A nanobody against an ArsR family regulator

Our target is an ArsR family transcriptional regulator from Faecalicoccus, possibly just one domain of it. The site spans several helices, a short stretch of strand and nearby loops, mixing charged, polar and hydrophobic side chains.

Here is the target: MSKVDNSLQEACKKRIEDLRKDFLSLRTVFLALGDETRQLILLTLLEQEPKELRVNELAQHTYLSRPDVSHHLQILKNAGLLELRKEGTKNYYSIKKETMIFYQMKEMFSKIECTIRDKQNQDQ

And here is the starting binder, a 121-residue nanobody: QVQLVESGGGLVQAGGSLRLSCAASGFILGINQVWWYRQAPGKEREWVAAIHLETDATWYADSVKGRFTISRDNAKNTVYLQMNSLKPEDTAVYYCNVLAQDGEGDYDFYWGQGTQVTVSA

Predicted complex (target, then binder):
Amino acid sequence: MSKVDNSLQEACKKRIEDLRKDFLSLRTVFLALGDETRQLILLTLLEQEPKELRVNELAQHTYLSRPDVSHHLQILKNAGLLELRKEGTKNYYSIKKETMIFYQMKEMFSKIECTIRDKQNQDQ
Amino acid sequence: QVQLVESGGGLVQAGGSLRLSCAASGFILGINQVWWYRQAPGKEREWVAAIHLETDATWYADSVKGRFTISRDNAKNTVYLQMNSLKPEDTAVYYCNVLAQDGEGDYDFYWGQGTQVTVSA
């Protein structure tokens, strides 16, 4: 058995173990992103950058009720995707500045792609 | 309420090593991840490394891969950043950051005050 075959098998096993950790680590993020309404809210916030938005402004842009918007904002915030700045009674929401979360997702997707490519090469 | 304290910074010659610590105190119901960020004078703050406390998954910026290692104490209250092969470009204030729940059910981001790392040529 060649040294290259053994090294590829060990790399793929390590990547699968790392992927299990990645899925568990990012589960809350994927659940938060896996909703059409929360995707709309995120897109609205991205379009309005660098302006921070209040619940009533998000309701106007998304045509959602204020309670629906507030519920979704809490889910997104608790996943670490948004940050909240308070001024008195006013709550301003924005995408988390300098977030590492999207890089973490990109790294996970790269591991998936690499594993698929390596297994296809093994089949040839 | 939640307080983060970084320590371990200092002055070191290029090629040297430092170990930073991030200790959390106060009332904390949950912390899922700890991030290290750094900010050099006149530059934007950038992320450096992360560890997920339940899975021990780790992530590193390309600029520090192979040189820095993030780890945690078994006691669960302290996270470390081991910085090896330091370069002058690593000179910055290093901050730890957490997403933590400290009471009424909401998670918020908490930052430490930072620790200075200076790498001389």

Every structure and binding outcome here is a computed prediction, with no experiment behind it. Numbering runs sequentially along each chain, without an antibody scheme. A script chooses the replacements, always in the binder, and each variant is built from and compared with the best design so far.

1. We begin with p.Thr55Asn and p.Asp108Trp. Thr55, in CDR2, rests against target Lys21 and Leu24 and hydrogen-bonds to Ser25; Asp108, in CDR3, forms a salt bridge with target Lys77. When it comes to this pair, predicted binding gets much worse. No reliable pose emerges. Tryptophan cannot make that salt bridge, but either replacement could be responsible.

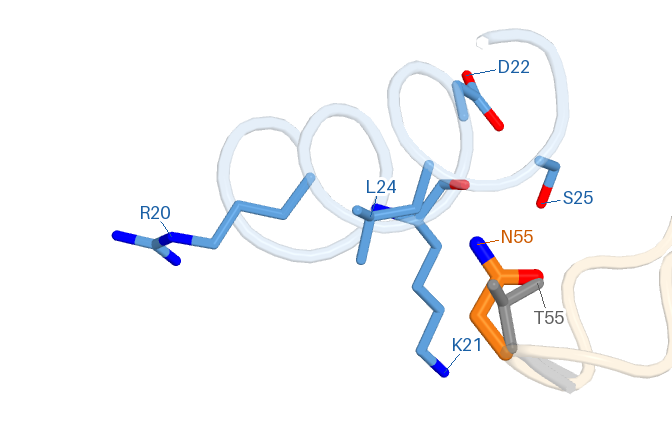
p.Thr55Asn overlaid on the earlier pose near target Lys21, Leu24 and Ser25, with the old side chain gray, the new one orange and target residues blue. In every panel, a dashed line is a polar contact in that particular model; some don't hold up in repeat predictions, and the text doesn't count them.

2. Next come p.Thr55Tyr and p.Trp59Ser, both in CDR2. Thr55 has the contacts we just saw, and Trp59 lies against target Ser25, Met100 and Gln104. Upon these replacements, the complex is predicted to form far less readily. The binder finds no convincing position. Perhaps tyrosine crowds the helix, or serine leaves a gap where a broad ring was.

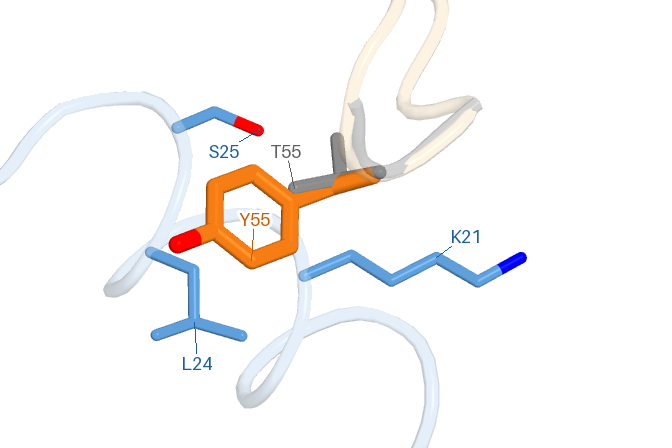
p.Thr55Tyr overlaid on the earlier pose beside target Lys21, Leu24 and Ser25.

3. Now take p.Ala57Met and p.Asp108Glu. Ala57, in CDR2, grazes target Lys21 and Ser25, while Asp108 pairs with target Lys77. Assuming the binder acquires both, the modelled complex will be much less stable. Its geometry is uncertain. Glutamate keeps the charge, so the added length at either position is a plausible culprit.

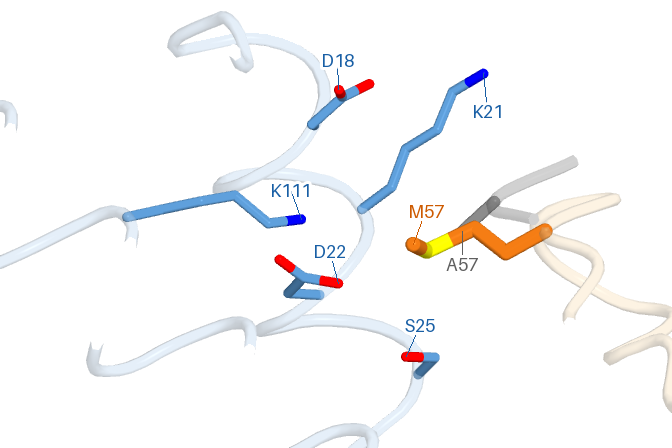
p.Ala57Met with target Asp18, Lys21, Asp22 and Ser25.

4. This variant carries p.Ala50Val and p.Phe109Gln. Ala50, in CDR2, touches target Met100; Phe109, in CDR3, covers target Gly80, Glu83 and Lys96. Against the best design so far, the pair sharply lowers predicted affinity. We get no trustworthy pose. Glycine leaves the target's backbone exposed, and a flat ring may cover it better than a flexible amide does.

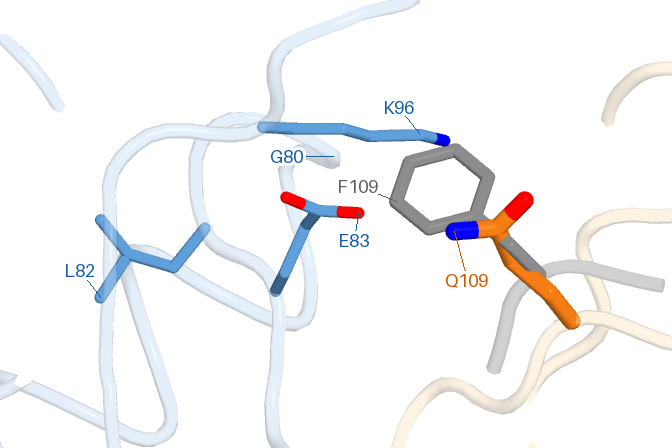
p.Phe109Gln with target Gly80, Leu82, Glu83 and Lys96.

5. Consider p.Ala50Phe and p.Ala57Gln. The first alanine meets target Met100, and the second brushes target Lys21 and Ser25. With these two, computed binding gets far worse. The docking is unresolved. Both side chains grow considerably, so a shortage of room is a reasonable guess.

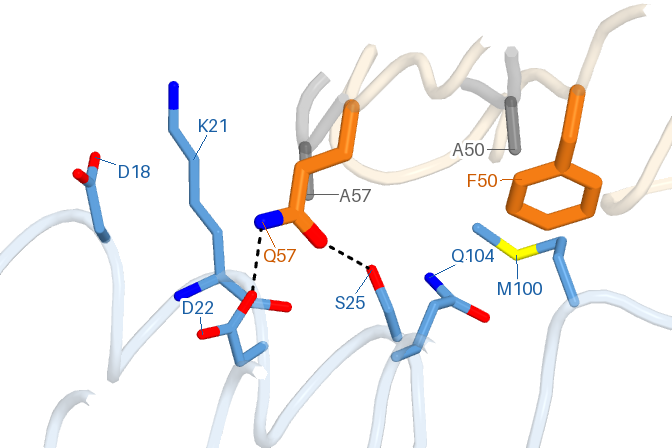
p.Ala57Gln and p.Ala50Phe with target Lys21, Ser25, Met100 and Gln104.

6. We turn to p.Asp56Gly and p.Asp108Asn. Asp56, in CDR2, has no lasting contact, and Asp108 has its salt bridge to target Lys77. Upon this change, the complex is predicted to form more readily, and we carry both replacements forward. Asn108 hydrogen-bonds to the same lysine, so a neutral partner can serve here. Gly56 makes no steady contact but might ease the loop's turn; we cannot divide the credit.

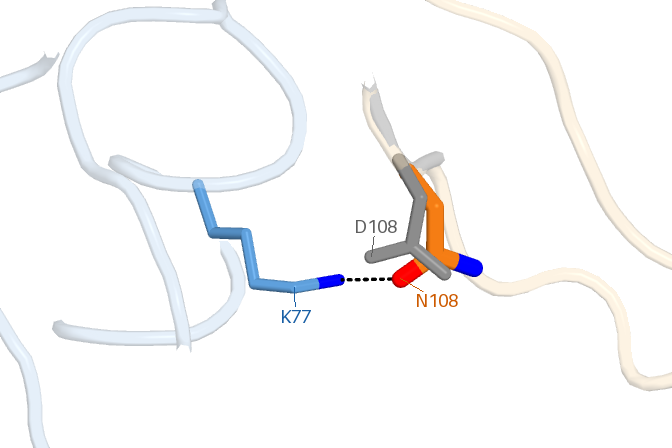
p.Asp108Asn beside target Lys77.

7. Here we have p.Ala57Leu and p.Tyr107His. Ala57 skims target Lys21, Asp22 and Ser25. Tyr107, in CDR3, leans on target Asn78 and makes a backbone hydrogen bond to Lys77. If the binder takes on both, the predicted complex will be far less stable. No dependable pose appears. Histidine could keep the backbone bond, which points toward lost ring packing or crowding at 57.

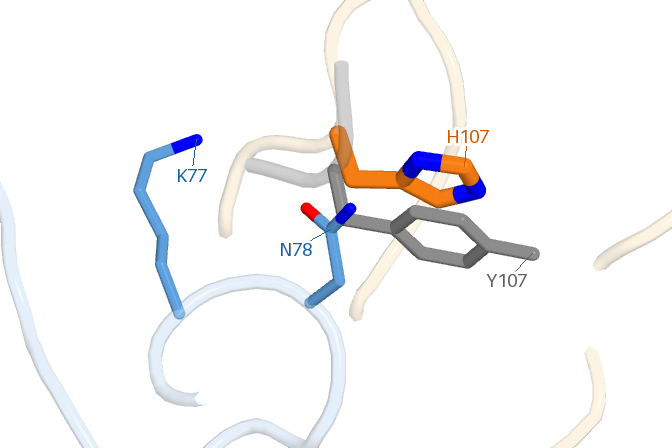
p.Tyr107His overlaid on the earlier pose beside target Lys77 and Asn78.

8. The next pair is p.Ala57Glu and p.Asp106Glu. Ala57 lightly touches the same helix, and Asp106, in CDR3, hydrogen-bonds to target Gln74. Relative to the best design so far, these greatly lower expected affinity. The binder's placement is unclear. Glutamate at 57 would bring both bulk and a like charge near target Asp22, which may be unwelcome.

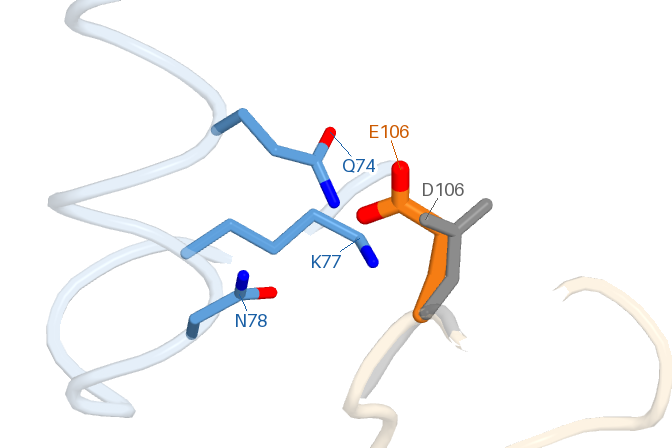
p.Asp106Glu overlaid on the earlier pose near target Gln74, Lys77 and Asn78.

9. Now we combine p.His52Arg, p.Asn97Gln and p.Tyr107Leu. His52, in CDR2, sits against target Ser25; Asn97, in CDR3, hydrogen-bonds to target Lys96; and Tyr107 engages target Lys77 and Asn78. For this trio, predicted binding gets much worse. There is no credible pose to inspect, and with three contacts altered together, the cause stays open.

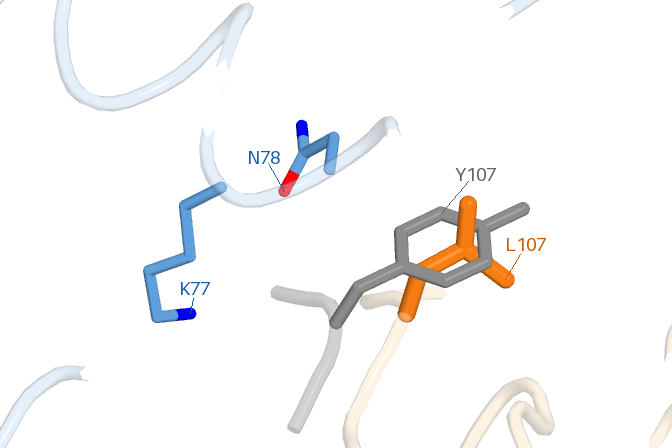
p.Tyr107Leu overlaid on the earlier pose beside target Lys77 and Asn78.

10. Take p.Thr55Met, p.Asp106Tyr and p.Phe109Asp. Thr55 contacts target Leu24 and Ser25, Asp106 bonds to target Gln74, and Phe109 covers target Gly80, Glu83 and Lys96. Upon these replacements, the modelled complex forms far less readily. No arrangement is convincing. Among several possible causes, Asp109 removes the ring and could repel target Glu83.

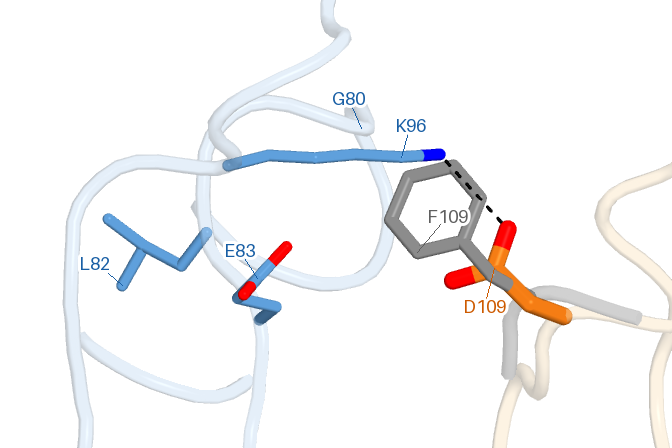
p.Phe109Asp with target Gly80, Leu82, Glu83 and Lys96.

11. Within CDR3, we try p.Gly105Thr and p.Phe109Trp. Gly105 has no steady partner, while Phe109 rests on target Gly80, Glu83 and Lys96. Assuming the binder acquires both, the complex is expected to be more stable, and this becomes the best design so far. The backbone of Thr105 hydrogen-bonds to target Gln74 and Asn78. Trp109 still covers target Gly80 and Lys96, and adds a hydrogen bond to the Gly80 backbone. Elsewhere, binder Trp35 gains packing against target Lys96, Thr99 and Ile101, while binder Tyr60 and Lys65 lose their bonds to target Tyr103, and binder Trp59 leaves target Ser25. Threonine may steady the loop, and tryptophan offers a donor that phenylalanine lacks; either or both could help.

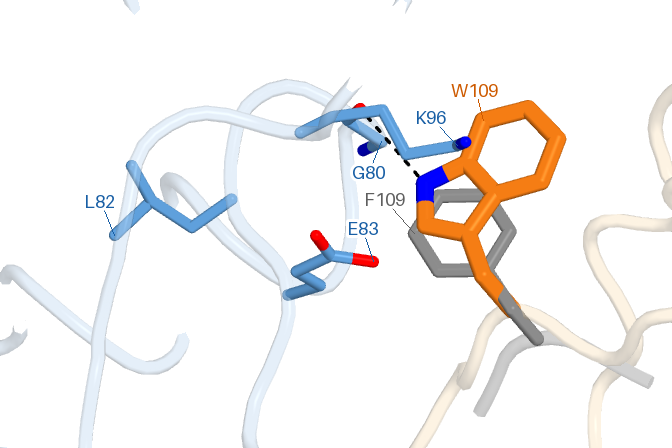
p.Phe109Trp with target Gly80, Leu82, Glu83 and Lys96.

12. Next are p.Trp35Gln, p.Trp59Gln and p.Asn108Val. Trp35, in CDR1, nestles among target Lys96, Thr99, Met100 and Ile101; Trp59 touches target Gln104; and Asn108 bonds to target Lys77. With the best design so far as baseline, the set lowers predicted affinity steeply. No well-defined pose remains. Losing two large rings probably costs packing, and valine's side chain cannot hydrogen-bond.

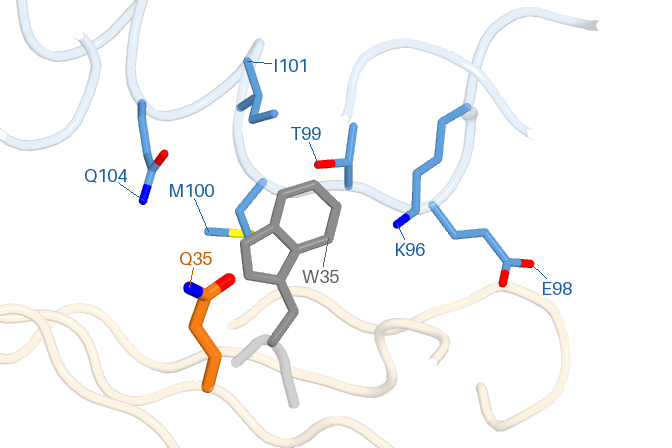
p.Trp35Gln with target Lys96, Thr99, Met100 and Ile101.

13. This variant has p.Thr105Gly, p.Asn108Asp and p.Trp109His. Thr105 bonds to target Gln74 and Asn78, Asn108 to target Lys77, and Trp109 to target Gly80, while also covering Lys96. When it comes to these three, computed binding gets far worse. Gly105 loses its bonds, and His109 retains only target Lys96. Binder Arg45 and Asn97 also let go of target Glu98 and Lys96, respectively. Asp108 restores the salt bridge and some earlier contacts return, apparently too little to compensate.

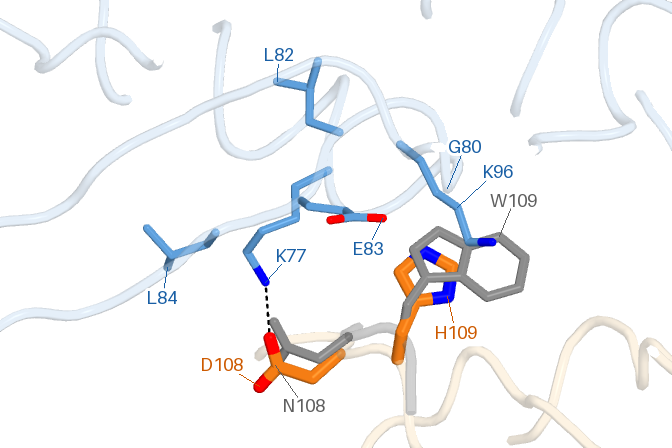
p.Trp109His and p.Asn108Asp with target Lys77, Gly80, Glu83 and Lys96.

14. Back in CDR2, we have p.Thr55Val and p.Trp59Thr. Thr55 touches target Leu24 and hydrogen-bonds to Ser25; Trp59 lies on target Gln104. Upon this pair, the complex is predicted to form less readily. Val55 fits against target Lys21, Leu24 and Ser25 but has no hydroxyl for the bond. Thr59 hardly reaches target Tyr103 and Gln104, and binder Gln33 loses its bond to that glutamine. Both the missing hydroxyl and the missing ring may matter.

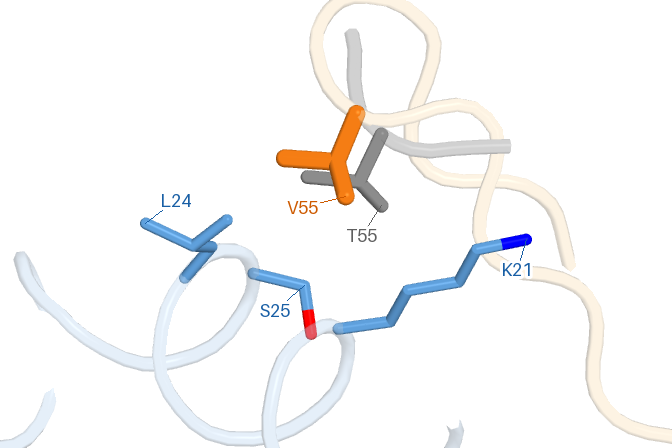
p.Thr55Val beside target Lys21, Leu24 and Ser25.

15. Consider p.Leu99Asn and p.Asp106Thr, in CDR3. Leu99 rests on target Gly80, while Asp106 hydrogen-bonds to target Gln74 and now forms a salt bridge with Lys77. If the binder acquires both, the modelled complex will be about as stable as before, and we leave them behind. Asn99 only brushes target Gly80, Thr106 only brushes target Asn78, and binder Ala57 settles against target Lys21. The lost contacts seem dispensable here, perhaps because neighbouring residues still hold the loop.

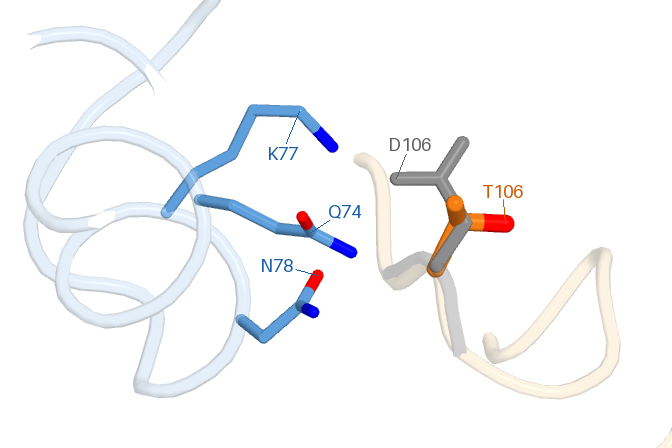
p.Asp106Thr with target Gln74, Lys77 and Asn78.

16. Now come p.Ala50Pro, p.Thr55Ser and p.Thr105Pro. Ala50 grazes target Gln104, Thr55 contacts target Leu24 and Ser25, and Thr105 makes backbone bonds to target Gln74 and Asn78. Against the best design so far, they markedly lower predicted affinity. Pro50 meets target Met100, Ser55 keeps only target Leu24, and Pro105 keeps only the bond to target Asn78. Binder Gln33 and Trp35 lose target Gln104 and Lys96, respectively. Proline restricts the backbone and lacks an amide hydrogen, so either proline could disturb the fit.

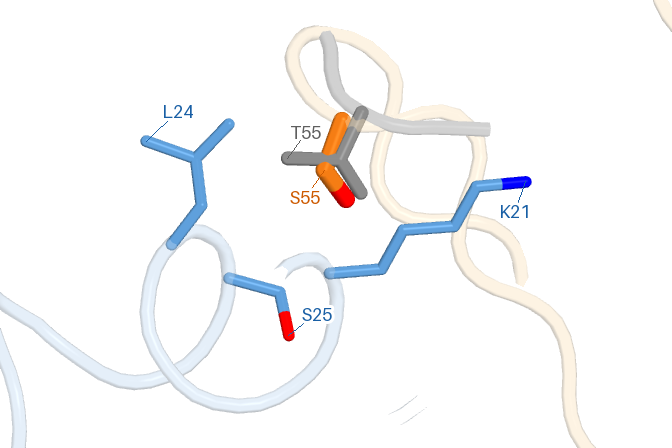
p.Thr55Ser beside target Lys21, Leu24 and Ser25.

17. We move to p.Gly56Asn, p.Ala57Ser and p.Asn108Ser. Gly56 skims target Lys21, Ala57 skims target Lys21 and Ser25, and Asn108 bonds to target Lys77. With these three, expected binding gets worse. Asn56 has no steady contact, Ser57 stays marginal, and Ser108 scarcely reaches the lysine, perhaps being too short. New hydrogen bonds appear elsewhere, but binder Arg45 loses its salt bridge to target Glu98, which may also contribute.

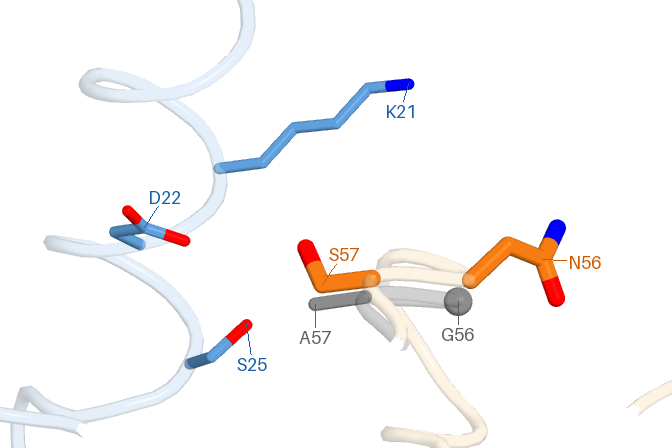
p.Ala57Ser and p.Gly56Asn with target Lys21, Asp22 and Ser25.

18. Here are p.Leu53Met, p.Thr55Ser and p.Gly103Asp. Leu53, in CDR2, and Gly103, in CDR3, lack steady contacts; Thr55 touches target Leu24 and bonds to Ser25. Upon these replacements, the complex is predicted to form more readily, and we keep all three. Ser55 holds the hydrogen bond and lies against target Lys21 and Leu24. Binder Ala57 and Trp111 gain packing on target Lys21 and Glu98, respectively, while binder Arg45 packs less on that glutamate. Met53 and Asp103 make no lasting contact, so any contribution is probably indirect. Serine also appeared in variant 16, so its outcome seems to depend on its companions.

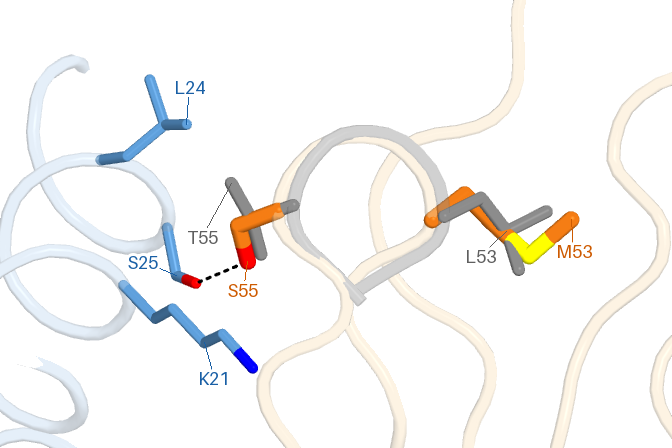
p.Thr55Ser and p.Leu53Met with target Lys21, Leu24 and Ser25.

That last variant is the best overall, with a confidently modelled interface and far better predicted binding than the start. It carries p.Leu53Met, p.Thr55Ser, p.Asp56Gly, p.Gly103Asp, p.Gly105Thr, p.Asp108Asn and p.Phe109Trp.

Its sequence is: QVQLVESGGGLVQAGGSLRLSCAASGFILGINQVWWYRQAPGKEREWVAAIHMESGATWYADSVKGRFTISRDNAKNTVYLQMNSLKPEDTAVYYCNVLAQDDETDYNWYWGQGTQVTVSA

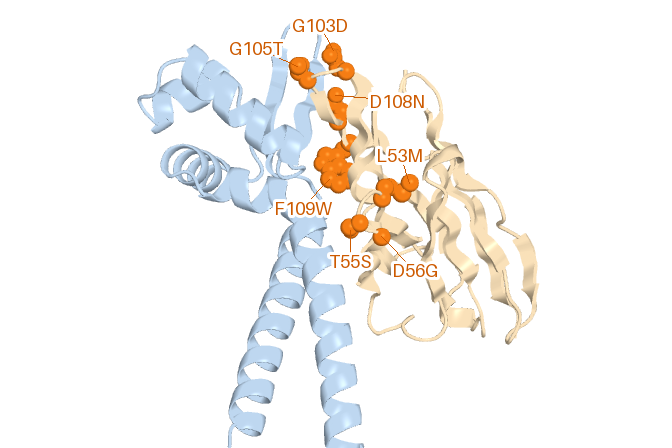
The final complex, with the target pale blue, the binder pale orange and side chains that differ from the start as orange spheres.

So what does this target want? Since replacements always came in groups, each preference is an inference. The predictions favor large aromatics at binder positions 35, 47 and 59, against the target stretch from Lys96 to Gln104, with binder Tyr37 and Arg45 holding target Glu98. In CDR3, they favor backbone hydrogen bonds from Thr105 and Tyr107 to the target helix bearing Gln74, Lys77 and Asn78, an asparagine at 108 to meet that lysine, and a tryptophan at 109 over target Gly80. In CDR2, they favor a small hydroxyl side chain at 55 for target Ser25, with glycine at 56 and alanine at 57.

The predictions argue against bulk at binder positions 50, 55 and 57, proline at 50 or 105, and shrinking the aromatics at 35, 59, 107 and 109. They give less weight to salt bridges with target Lys77 than to close packing and well-placed hydrogen bonds.